# Tuning an antibody against the loops of a bacterial cofactor biosynthesis protein

The surface covered by this antibody Fv consisted mostly of loops: an exposed phenylalanine beside a lysine, a glutamate and an arginine, flanked by stretches rich in serine and glycine. The target was a bacterial dinitrogenase iron-molybdenum cofactor biosynthesis domain-containing protein.

Target: MKIAIPLFKERVSPHFGSSSRLLLVETNGRKISQEAKWEVGAGSPVEMARRLVDLGVEKLICGGIQSYCKEWLIKKGLIVVDNQKGAAEEIIRNLLQSER

Starting Fv: VH: EVKLQESGAELVKPGASVKLSCKASGYTSTDSYMDWVKQRPGQGLEWIGNIYLRTGKTNYNEKFKNKATLTVDTSSSTAYMQLSSLTSDDSAVYYCARDYFDDDEDDIFALVFWGQGTSVTVSS VL: DIVMTQSQKFMSTSVGDRVSITCKASQNVNDHVSWYQQKPGKSPKPLIYWASSRLTGVPDRFTGSRSGTDFTLTISNVQSEDLADYFCEQENGDKGTFGAGTKLELK

Predicted structure:
Amino acid sequence: MKIAIPLFKERVSPHFGSSSRLLLVETNGRKISQEAKWEVGAGSPVEMARRLVDLGVEKLICGGIQSYCKEWLIKKGLIVVDNQKGAAEEIIRNLLQSER
Amino acid sequence: EVKLQESGAELVKPGASVKLSCKASGYTSTDSYMDWVKQRPGQGLEWIGNIYLRTGKTNYNEKFKNKATLTVDTSSSTAYMQLSSLTSDDSAVYYCARDYFDDDEDDIFALVFWGQGTSVTVSS
Amino acid sequence: DIVMTQSQKFMSTSVGDRVSITCKASQNVNDHVSWYQQKPGKSPKPLIYWASSRLTGVPDRFTGSRSGTDFTLTISNVQSEDLADYFCEQENGDKGTFGAGTKLELK
């Protein structure tokens, strides 16, 4: 599963689309198979949403997101887990531990 | 009580190196950055760089990339800054500062906690 | 590197006045700008983060605002304890940059 988390200072960005960095995690069962941090330019929520689709992201874990972006991403087949906060790596670790 | 305790004042000769310390107590989470800031007498604040306490990842102001080296010892909750090849331009007060993140509150992305500052004086 | 420009080094005011301290970013930094107050011999303290969010305990006479790359700290009804140095700072990524500061003084 390919998971994306918009970052600010290694934490979940409080605002979707204002982040300059993405954490991209690819999972295989309960294990992380790949992890990368990708720098993105300053942009808009629409540009970030489009990038997630183009990257083949399946799950977005984010902070605040406007409803039009969330709805569009869901229509594109993404699972959107919004209103999250804290250290991004801790969130991923906890997610993998709760699987199955 | 959250506290950042910086090391004591330094009087050093040109060309030498110095290693400053910043010890955290009352808030020992490693899931944030420690920032370092320079202030010369009567002048403004200059951002030197930061270090992520969990991983030791660093970011530097290009002006300080060849001057400052940031490290962390997570077992002692202590961050360090080494200043090399000291000149009179390095005479300043040096602050450590960090964000504070509470599990029960929204994240606040500002330098909420500051050390008292370490004075470095470079004299010939 | 991103430059934060505070064009006024000094501003003179009187108690009860309204003052605005400005800061301009050299490029788009989103709303990732904070404002710090520093009194003589003291460490800086944050007043505003993310352009307009006030920290707990900061009086509501302090307001932050943004127009594009222009950022403003406004102090309404200035009090004598507000006489200090004020710095803007951007963190639109992993690197920060301070403005040069603005000293608020009595007339």
């Amino acid at each position: 599963m390919k998971i994306a988390i918009p970052l600010f200072k290694e934490r979940v960005s409080p605002h979707f689309g204002s982040s300059s960095r993405l954490l991209l995690v690819e999972t295989n069962g309960r294990k992380i198979s790949q992890e990368a941090k990708w720098e993105v330019g300053a942009g808009s929520p629409v540009e970030m949403a489009r990038r997630l689709v183009d990257l083949g992201v399946e799950k977005l874990i984010c902070g605040g997101i406007q409803s039009y972006c969330k709805e569009w991403l869901i229509k594109k087949g993404l699972i959107v887990v919004d209103n999250q906060k804290g250290a991004a790596e801790e969130i991923i670790r906890n997610l993998l531990q709760s699987e199955r | 009580e959250v506290k950042l305790q910086e090391s004591g004042a330094e009087l050093v000769k040109p060309g030498a190196s110095v290693k400053l310390s910043c010890k955290a107590s009352g808030y020992t989470s490693t899931d944030s950055y420690m920032d370092w800031v320079k202030q010369r007498p009567g002048q403004g604040l200059e951002w030197i760089g930061n270090i992520y306490l969990r991983t030791g990842k660093t970011n530097y102001n290009e002006k300080f990339k060849n001057k400052a080296t940031l490290t962390v010892d997570t077992s002692s909750s202590t961050a360090y800054m080494q200043l090399s090849s000291l000149t009179s331009d390095d005479s300043a007060v040096y602050y450590c500062a960090r964000d504070y993140f509470d599990d029960d509150e929204d994240d606040i992305f500002a330098l909420v906690f500051w050390g008292q500052g370490t004075s470095v004086t470079v004299s010939s | 590197d991103i430059v934060m420009t505070q064009s006024q080094k000094f501003m003179s005011t009187s108690v009860g006045d309204r003052v605005s301290i400005t800061c301009k970013a050299s490029q788009n930094v989103n709303d990732h700008v904070s404002w710090y107050q520093q009194k003589p011999g003291k460490s800086p303290k944050p007043l505003i983060y993310w352009a307009s969010s006030r920290l707990t305990g900061v009086p509501d006479r302090f307001t932050g605002s943004r127009s594009g790359t222009d950022f403003t700290l406004t102090i309404s009804n200035v009090q004598s304890e507000d006489l200090a140095d004020y710095f803007c700072e951007q963190e639109n990524g992993d690197k920060g940059t301070f403005g040069a500061g603005t000293k608020l003084e009595l007339k």

Structures and binding changes alike came from a model that predicted and scored each interface, not from measurement. Numbering runs sequentially along each chain. Antibody residues are marked VH or VL, and unmarked residues are the target's. Each mutant was built on and compared with the reference, the best design up to that point.

## Mutant 1

The swaps were VH Y33F, VH D107S, VL N30L and VL N92Q. VH Y33 had lain against K9 and hydrogen-bonded to E10, and VH D107 had paired with R11. VL N30 had bonded to the S18 backbone, while VL N92 had grazed S18 and S20.

Predicted binding was sharply reduced, and no reliable complex emerged. Removing several polar bonds at once may have been too costly.

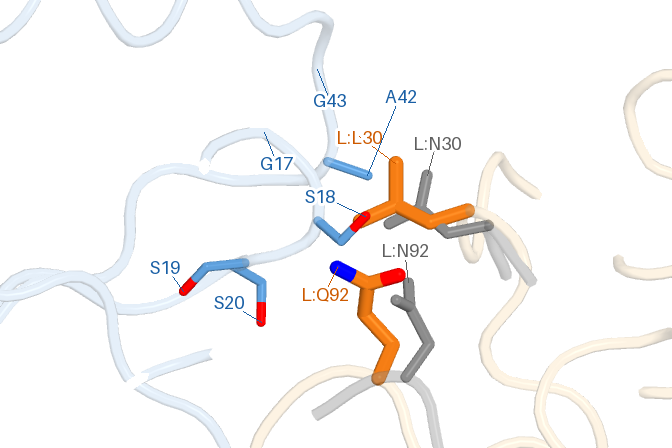
VL N30L and VL N92Q are shown near S18, S20 and A42, with old side chains gray, new ones orange and target residues blue. Here and below, any dashes link polar atoms that lie close in one sampled model; only those that persist from model to model count as bonds in the text.

## Mutant 2

VH R54M removed a positive charge near R93, and VH F109V shrank a ring nestled among F8, K9, R11 and P14.

The calculation strongly disfavored the pair and left its placement uncertain. Losing the ring was the likelier cause, though neither swap was tested alone.

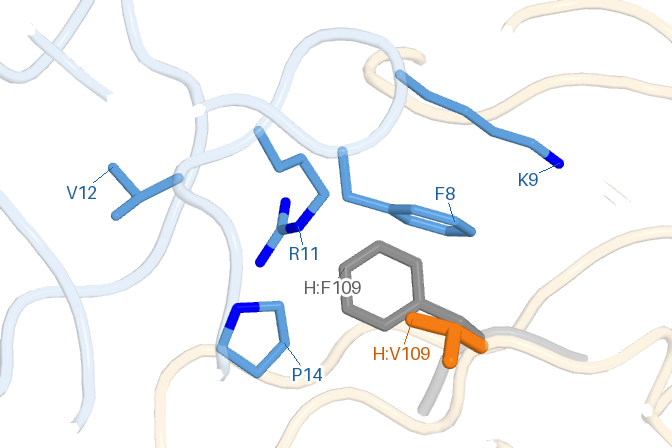
VH F109V is shown among F8, K9, R11 and P14.

## Mutant 3

This mutant combined VH K57T, VH F101Y, VH F109I and VL N30G. VH K57 had formed a salt bridge with E10, both phenylalanines had touched R11, and VL N30 had reached S18 and A42.

It was far inferior by the score. With no trustworthy structure, the lost salt bridge and the missing VH F109 ring were only suspects.

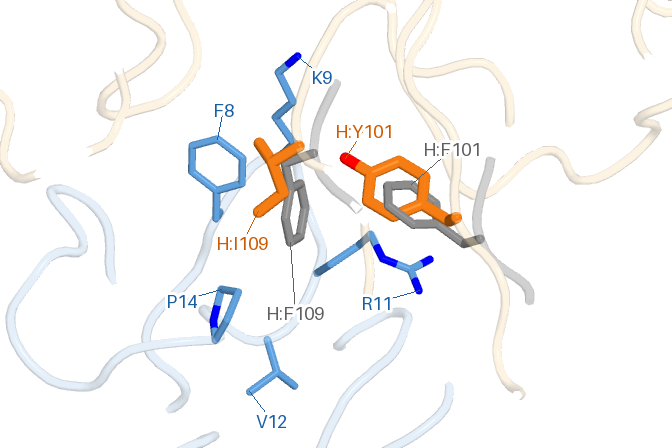
VH F109I and VH F101Y appear beside F8, K9, R11 and P14.

## Mutant 4

VL S53K lengthened a CDR-L2 residue that had no lasting contact with the target.

Predicted binding was essentially unchanged, so the starting design remained the reference. The lysine only brushed H15, probably too lightly to matter.

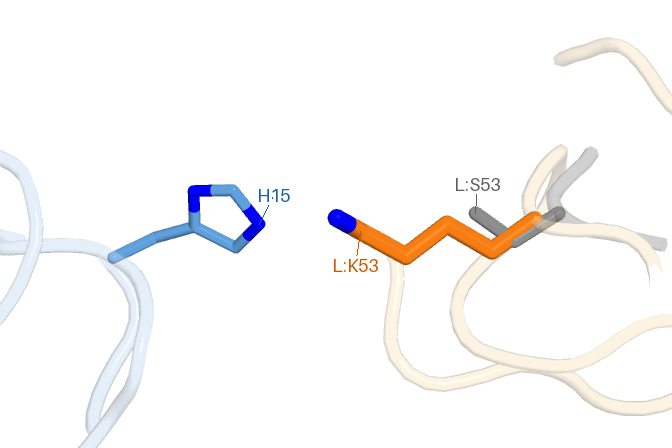
VL S53K is shown with H15.

## Mutant 5

VH F101E and VH D107Q changed two CDR-H3 partners of R11, a ring resting against it and a carboxylate pairing with it.

The mutant was expected to be a weaker binder, and its contacts could not be assigned. The new glutamate apparently did not make up for what R11 had lost.

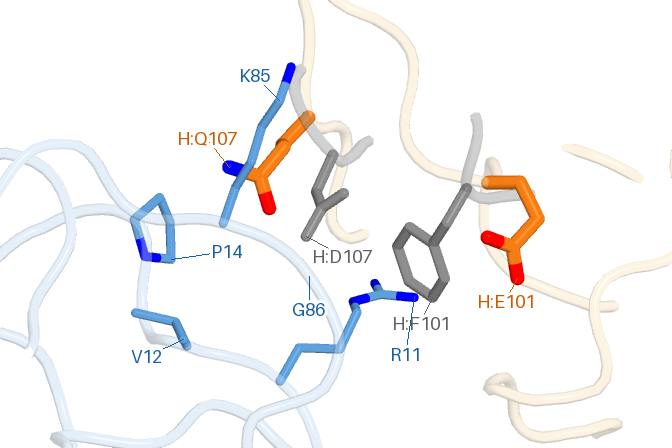
VH F101E and VH D107Q are drawn near R11, P14 and K85.

## Mutant 6

VH D106F put an aromatic ring in place of a CDR-H3 aspartate that had only skimmed K85.

This single swap greatly reduced predicted binding and left no dependable bound arrangement. So faint a contact did not explain the drop. The aspartate may have supported the loop's shape or its attraction to a basic patch.

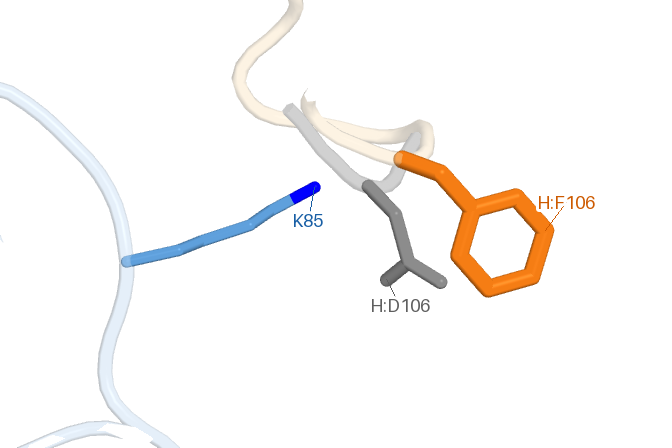
VH D106F is shown beside K85.

## Mutant 7

VH Y33R, VH D103Q, VH D106G and VL H32L came together. The tyrosine had covered K9 and E10, the aspartates had sat by K85, and the histidine had leaned on F8.

The set was heavily disfavored by the calculation, with no convincing placement. An arginine beside K9 could have been repelled, but its effect was not isolated.

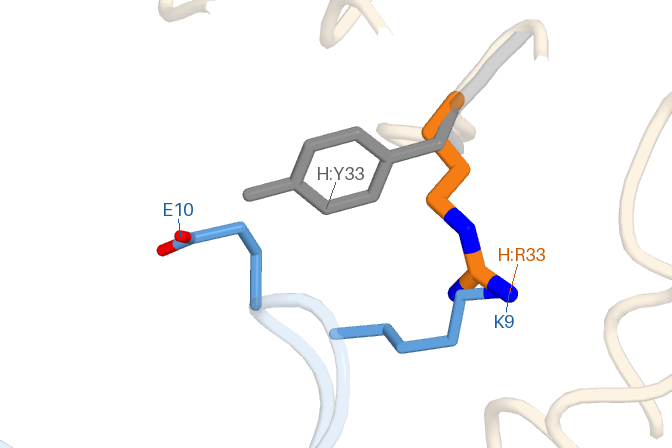
VH Y33R is shown near K9 and E10, with the mutant laid onto the earlier design's pose.

## Mutant 8

VL N92F replaced a CDR-L3 asparagine that had made only glancing contact with S18 and S20.

Predicted binding was improved, and this became the reference. The phenylalanine settled against S19, S20, G41 and A42, and its backbone hydrogen-bonded to S20. VL D31 also gained a bond to H15. Those small target residues probably left an open shelf that a broad, flat side chain could cover.

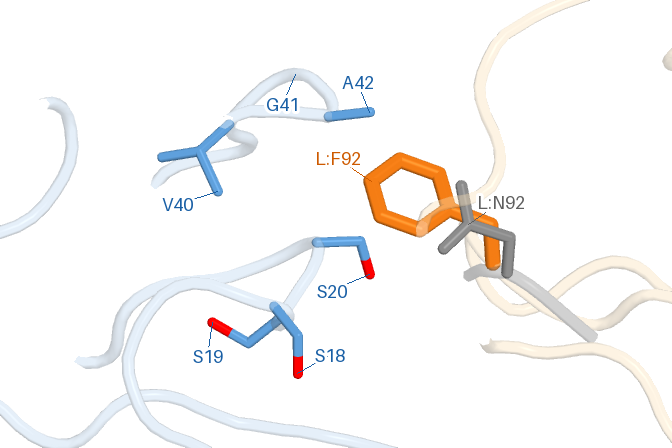
VL N92F is shown with S19, S20, G41 and A42.

## Mutant 9

VH D99K reversed the charge of a CDR-H3 residue that had formed a salt bridge with K9.

The result was inferior by the score. The new lysine lay against F8, VH F109 lost contact with K9, and VH D31 lost its bond to R11. New backbone bonds from CDR-L3 to K9 did not compensate, suggesting that a positive charge suited this spot poorly.

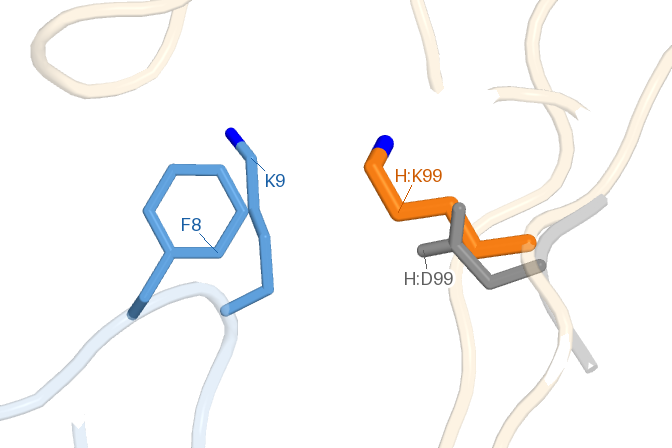
VH D99K appears beside F8 and K9.

## Mutant 10

VH D106G and VL D31N removed two acids, one at the fringe of K85 and one hydrogen-bonded to H15.

Predicted binding was reduced. VL N31 merely grazed H15 and S18, and VH E105 lost its backbone bond to K85, although VH D103 gained a salt bridge with R11. Either the missing H15 bond or a looser CDR-H3 could have been responsible.

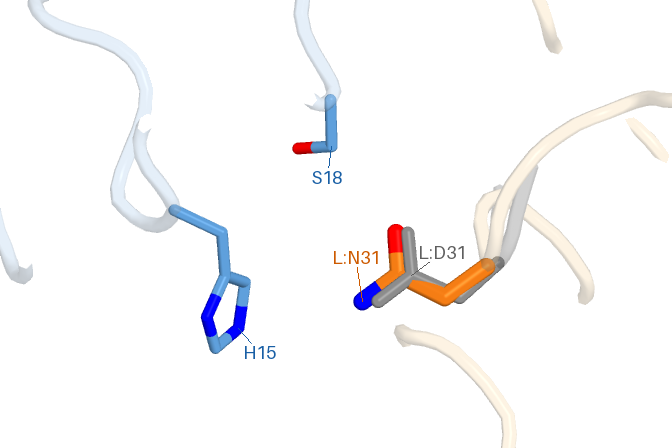
VL D31N is drawn with H15 and S18.

## Mutant 11

VH D31S was paired with VL N28Q. The aspartate had bonded to R11 through its backbone while sitting near the like-charged E90, and the asparagine had touched A42.

The mutant was about level by the score and was not kept. VH S31 retained the backbone bond and added a hydrogen bond to E89, while VL Q28 held A42 less closely. Small effects may have cancelled.

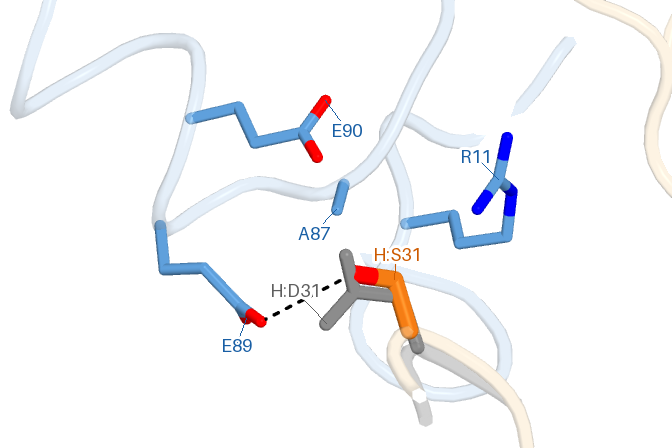
VH D31S is shown near R11, A87, E89 and E90.

## Mutant 12

The swaps were VH Y33W, VL S53K, VL E91D and VL G93Y. VH Y33 had contacted K9 and E10, and VL E91 had touched F8 and paired with K9. VL G93 had scarcely reached S20, and VL S53 had been free.

The calculation favored this mutant, and all four swaps entered the reference. VH W33 covered K9 and E10 and bonded to the K9 backbone. VL D91 kept the salt bridge, VL Y93 rested on S20, and VL K53 bonded to H15. Elsewhere, VL D94 gained a hold on K9, while VH D99 lost its bridge to K9 and VL D31 its bond to H15. Added aromatic surface plausibly helped, but no swap could be credited individually.

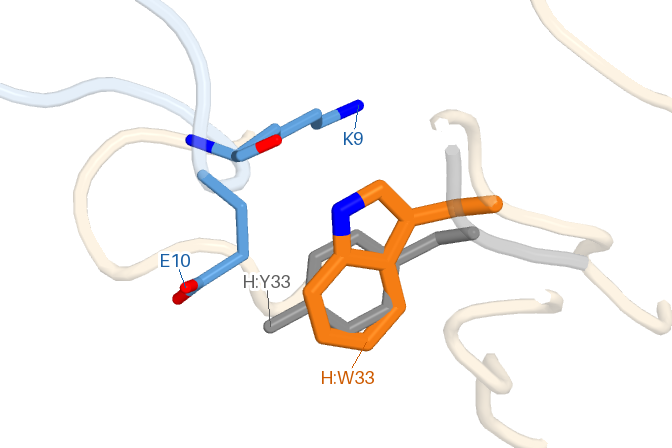
VH Y33W is shown against K9 and E10.

## Mutant 13

VH D107F removed the salt bridge to R11, and VL F92I replaced the ring spanning S19, S20, G41 and A42.

A weaker binder was predicted. VH F107 found P14 and K85, while VL I92 kept S20 and A42 but gave up S19 and G41. The new nonpolar contacts apparently could not repay the lost charge pair and narrower coverage.

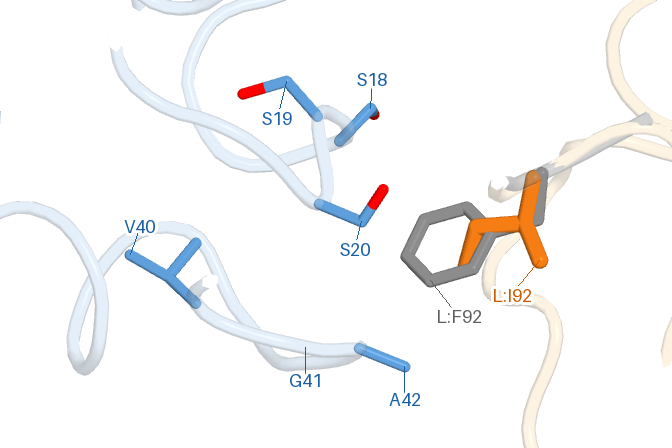
VL F92I appears with S19, S20, G41 and A42.

## Mutant 14

VH K57R accompanied VL N30D, VL W50D and VL F92Y. The lysine had paired with E10, and the asparagine had bonded to the S18 and G43 backbones. The tryptophan had covered F8, P14 and H15, and the phenylalanine the shelf around S20.

Predicted binding was severely reduced, and the complex could not be placed reliably. Trading tryptophan for a small acid was the most drastic change, though the other swaps could have contributed.

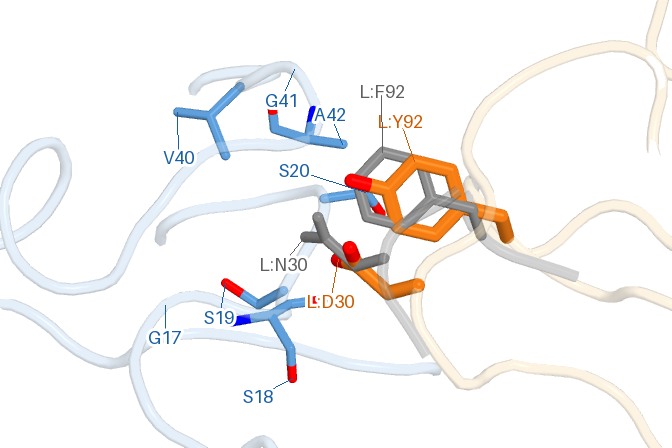
VL F92Y and VL N30D are drawn near S18, S20, G41 and A42.

## Mutant 15

VH F109I, VL H32N and VL D91S altered three residues touching F8, the last also paired with K9. VL F92M changed the ring over S20 and its neighbors.

This combination was inferior by the score. VH I109 held only F8, which VL N32 and VL S91 hardly reached, and VL M92 covered just S20 and A42. Thinner packing and the lost salt bridge were likely causes.

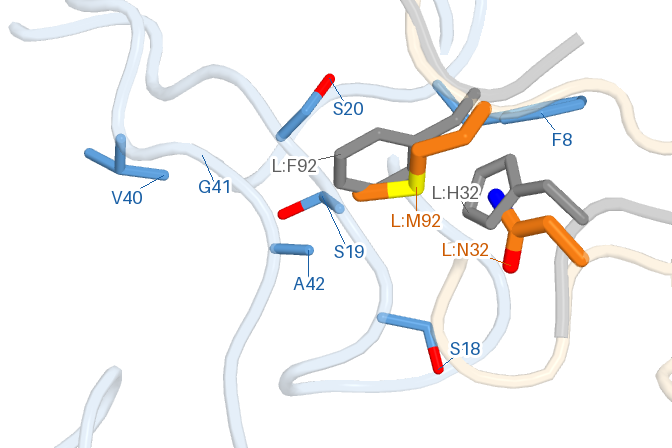
VL F92M and VL H32N are shown with F8, S18, S20 and A42.

## Mutant 16

VH W33Y, VL D91E and VL Y93G restored starting residues at positions contacting F8, K9, E10 and S20. VL N30G removed a side chain bonded to the S18 and G43 backbones.

The calculation disfavored the mutant. VL G30 made no stable contact, and the tryptophan's backbone bond and the VL Y93 packing disappeared, although VH D99 regained K9. This fitted a benefit from the earlier swaps, but VL N30G confounded the comparison.

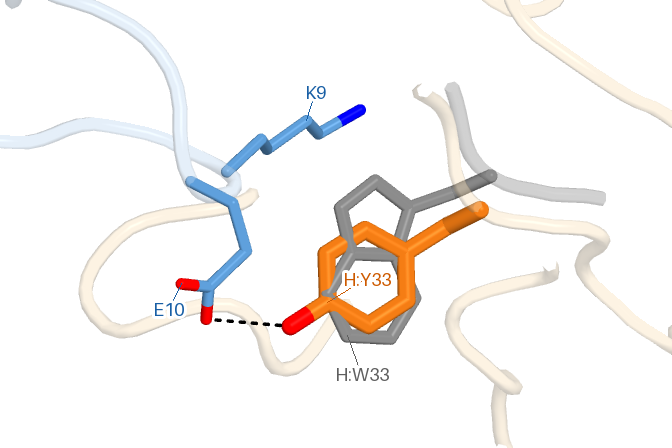
VH W33Y appears beside K9 and E10.

## Mutant 17

VL V33L changed a residue with no regular target contact. VL D94E extended an acid that had paired with R21 and bonded to the K9 backbone.

The pair was superior by the score and became the reference. VL E94 kept both interactions and now also lay against F8 and R21, while VL W50 lost F8 and P14. The glutamate's longer reach was the visible explanation, though VL L33, still away from the target, might have adjusted its loop.

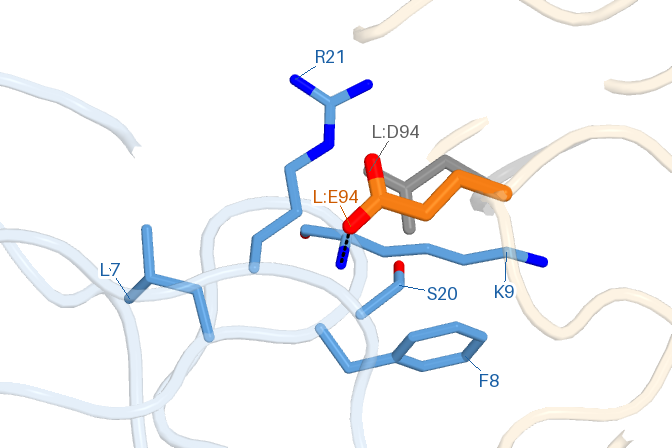
VL D94E is shown with F8, K9 and R21.

## Mutant 18

VH W33D and VH F109P replaced two aromatics, one over K9 and E10, the other among F8, K9, R11 and P14.

The mutant was expected to be a much weaker binder. VH D33 and VH D35 formed salt bridges with K9, but VL D91 lost its own, and VH P109 touched only F8. Extra charge pairs seemed a poor substitute for aromatic packing, and proline may also have distorted CDR-H3.

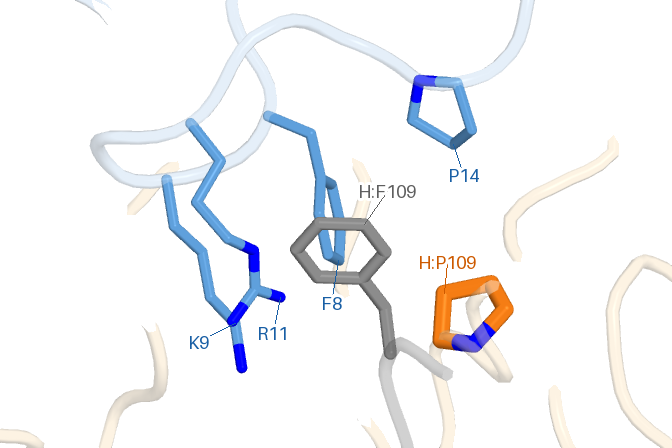
VH F109P is drawn among F8, K9, R11 and P14.

## The final design and what the target wants

Mutant 17 was the best overall, with predicted binding greatly improved over the start. It carried VH Y33W and the VL swaps V33L, S53K, E91D, N92F, G93Y and D94E.

Final Fv: VH: EVKLQESGAELVKPGASVKLSCKASGYTSTDSWMDWVKQRPGQGLEWIGNIYLRTGKTNYNEKFKNKATLTVDTSSSTAYMQLSSLTSDDSAVYYCARDYFDDDEDDIFALVFWGQGTSVTVSS VL: DIVMTQSQKFMSTSVGDRVSITCKASQNVNDHLSWYQQKPGKSPKPLIYWASKRLTGVPDRFTGSRSGTDFTLTISNVQSEDLADYFCEQDFYEKGTFGAGTKLELK

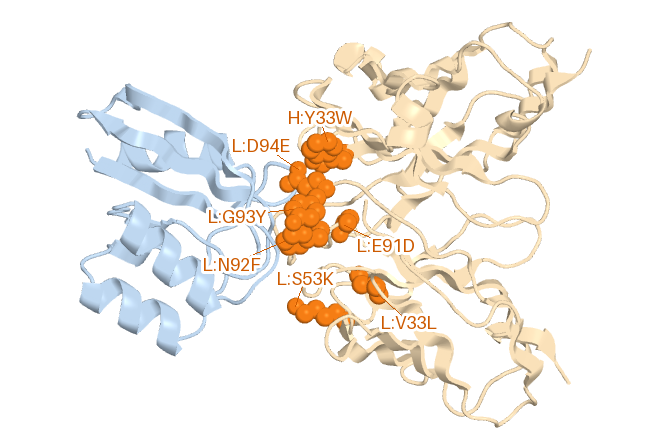
The whole final complex shows the target in pale blue and the Fv in pale orange, with side chains that differ from the start as orange spheres.

The predictions favored aromatic coverage of two patches. The clearest case was phenylalanine at VL 92, over S19, S20, G41 and A42. On the loop from F8 to P14, the favored design had tryptophan at VH 33 and phenylalanine at VH 101 and VH 109. Support for these, and for tyrosine at VL 93, came only from combined swaps.

Around the rings, the calculation preferred matched charges: acids at VL 91 for K9, VL 94 for R21 and VH 107 for R11, with lysine at VH 57 for E10. VL N30 and VL H32 supplied hydrogen bonds to the target's backbone, while the CDR-H3 backbone held K85.

By the same predictions, the changes to avoid were shrinking the interface aromatics, placing a positive charge beside K9, and stripping acids from CDR-H3, even one as lightly engaged as VH D106.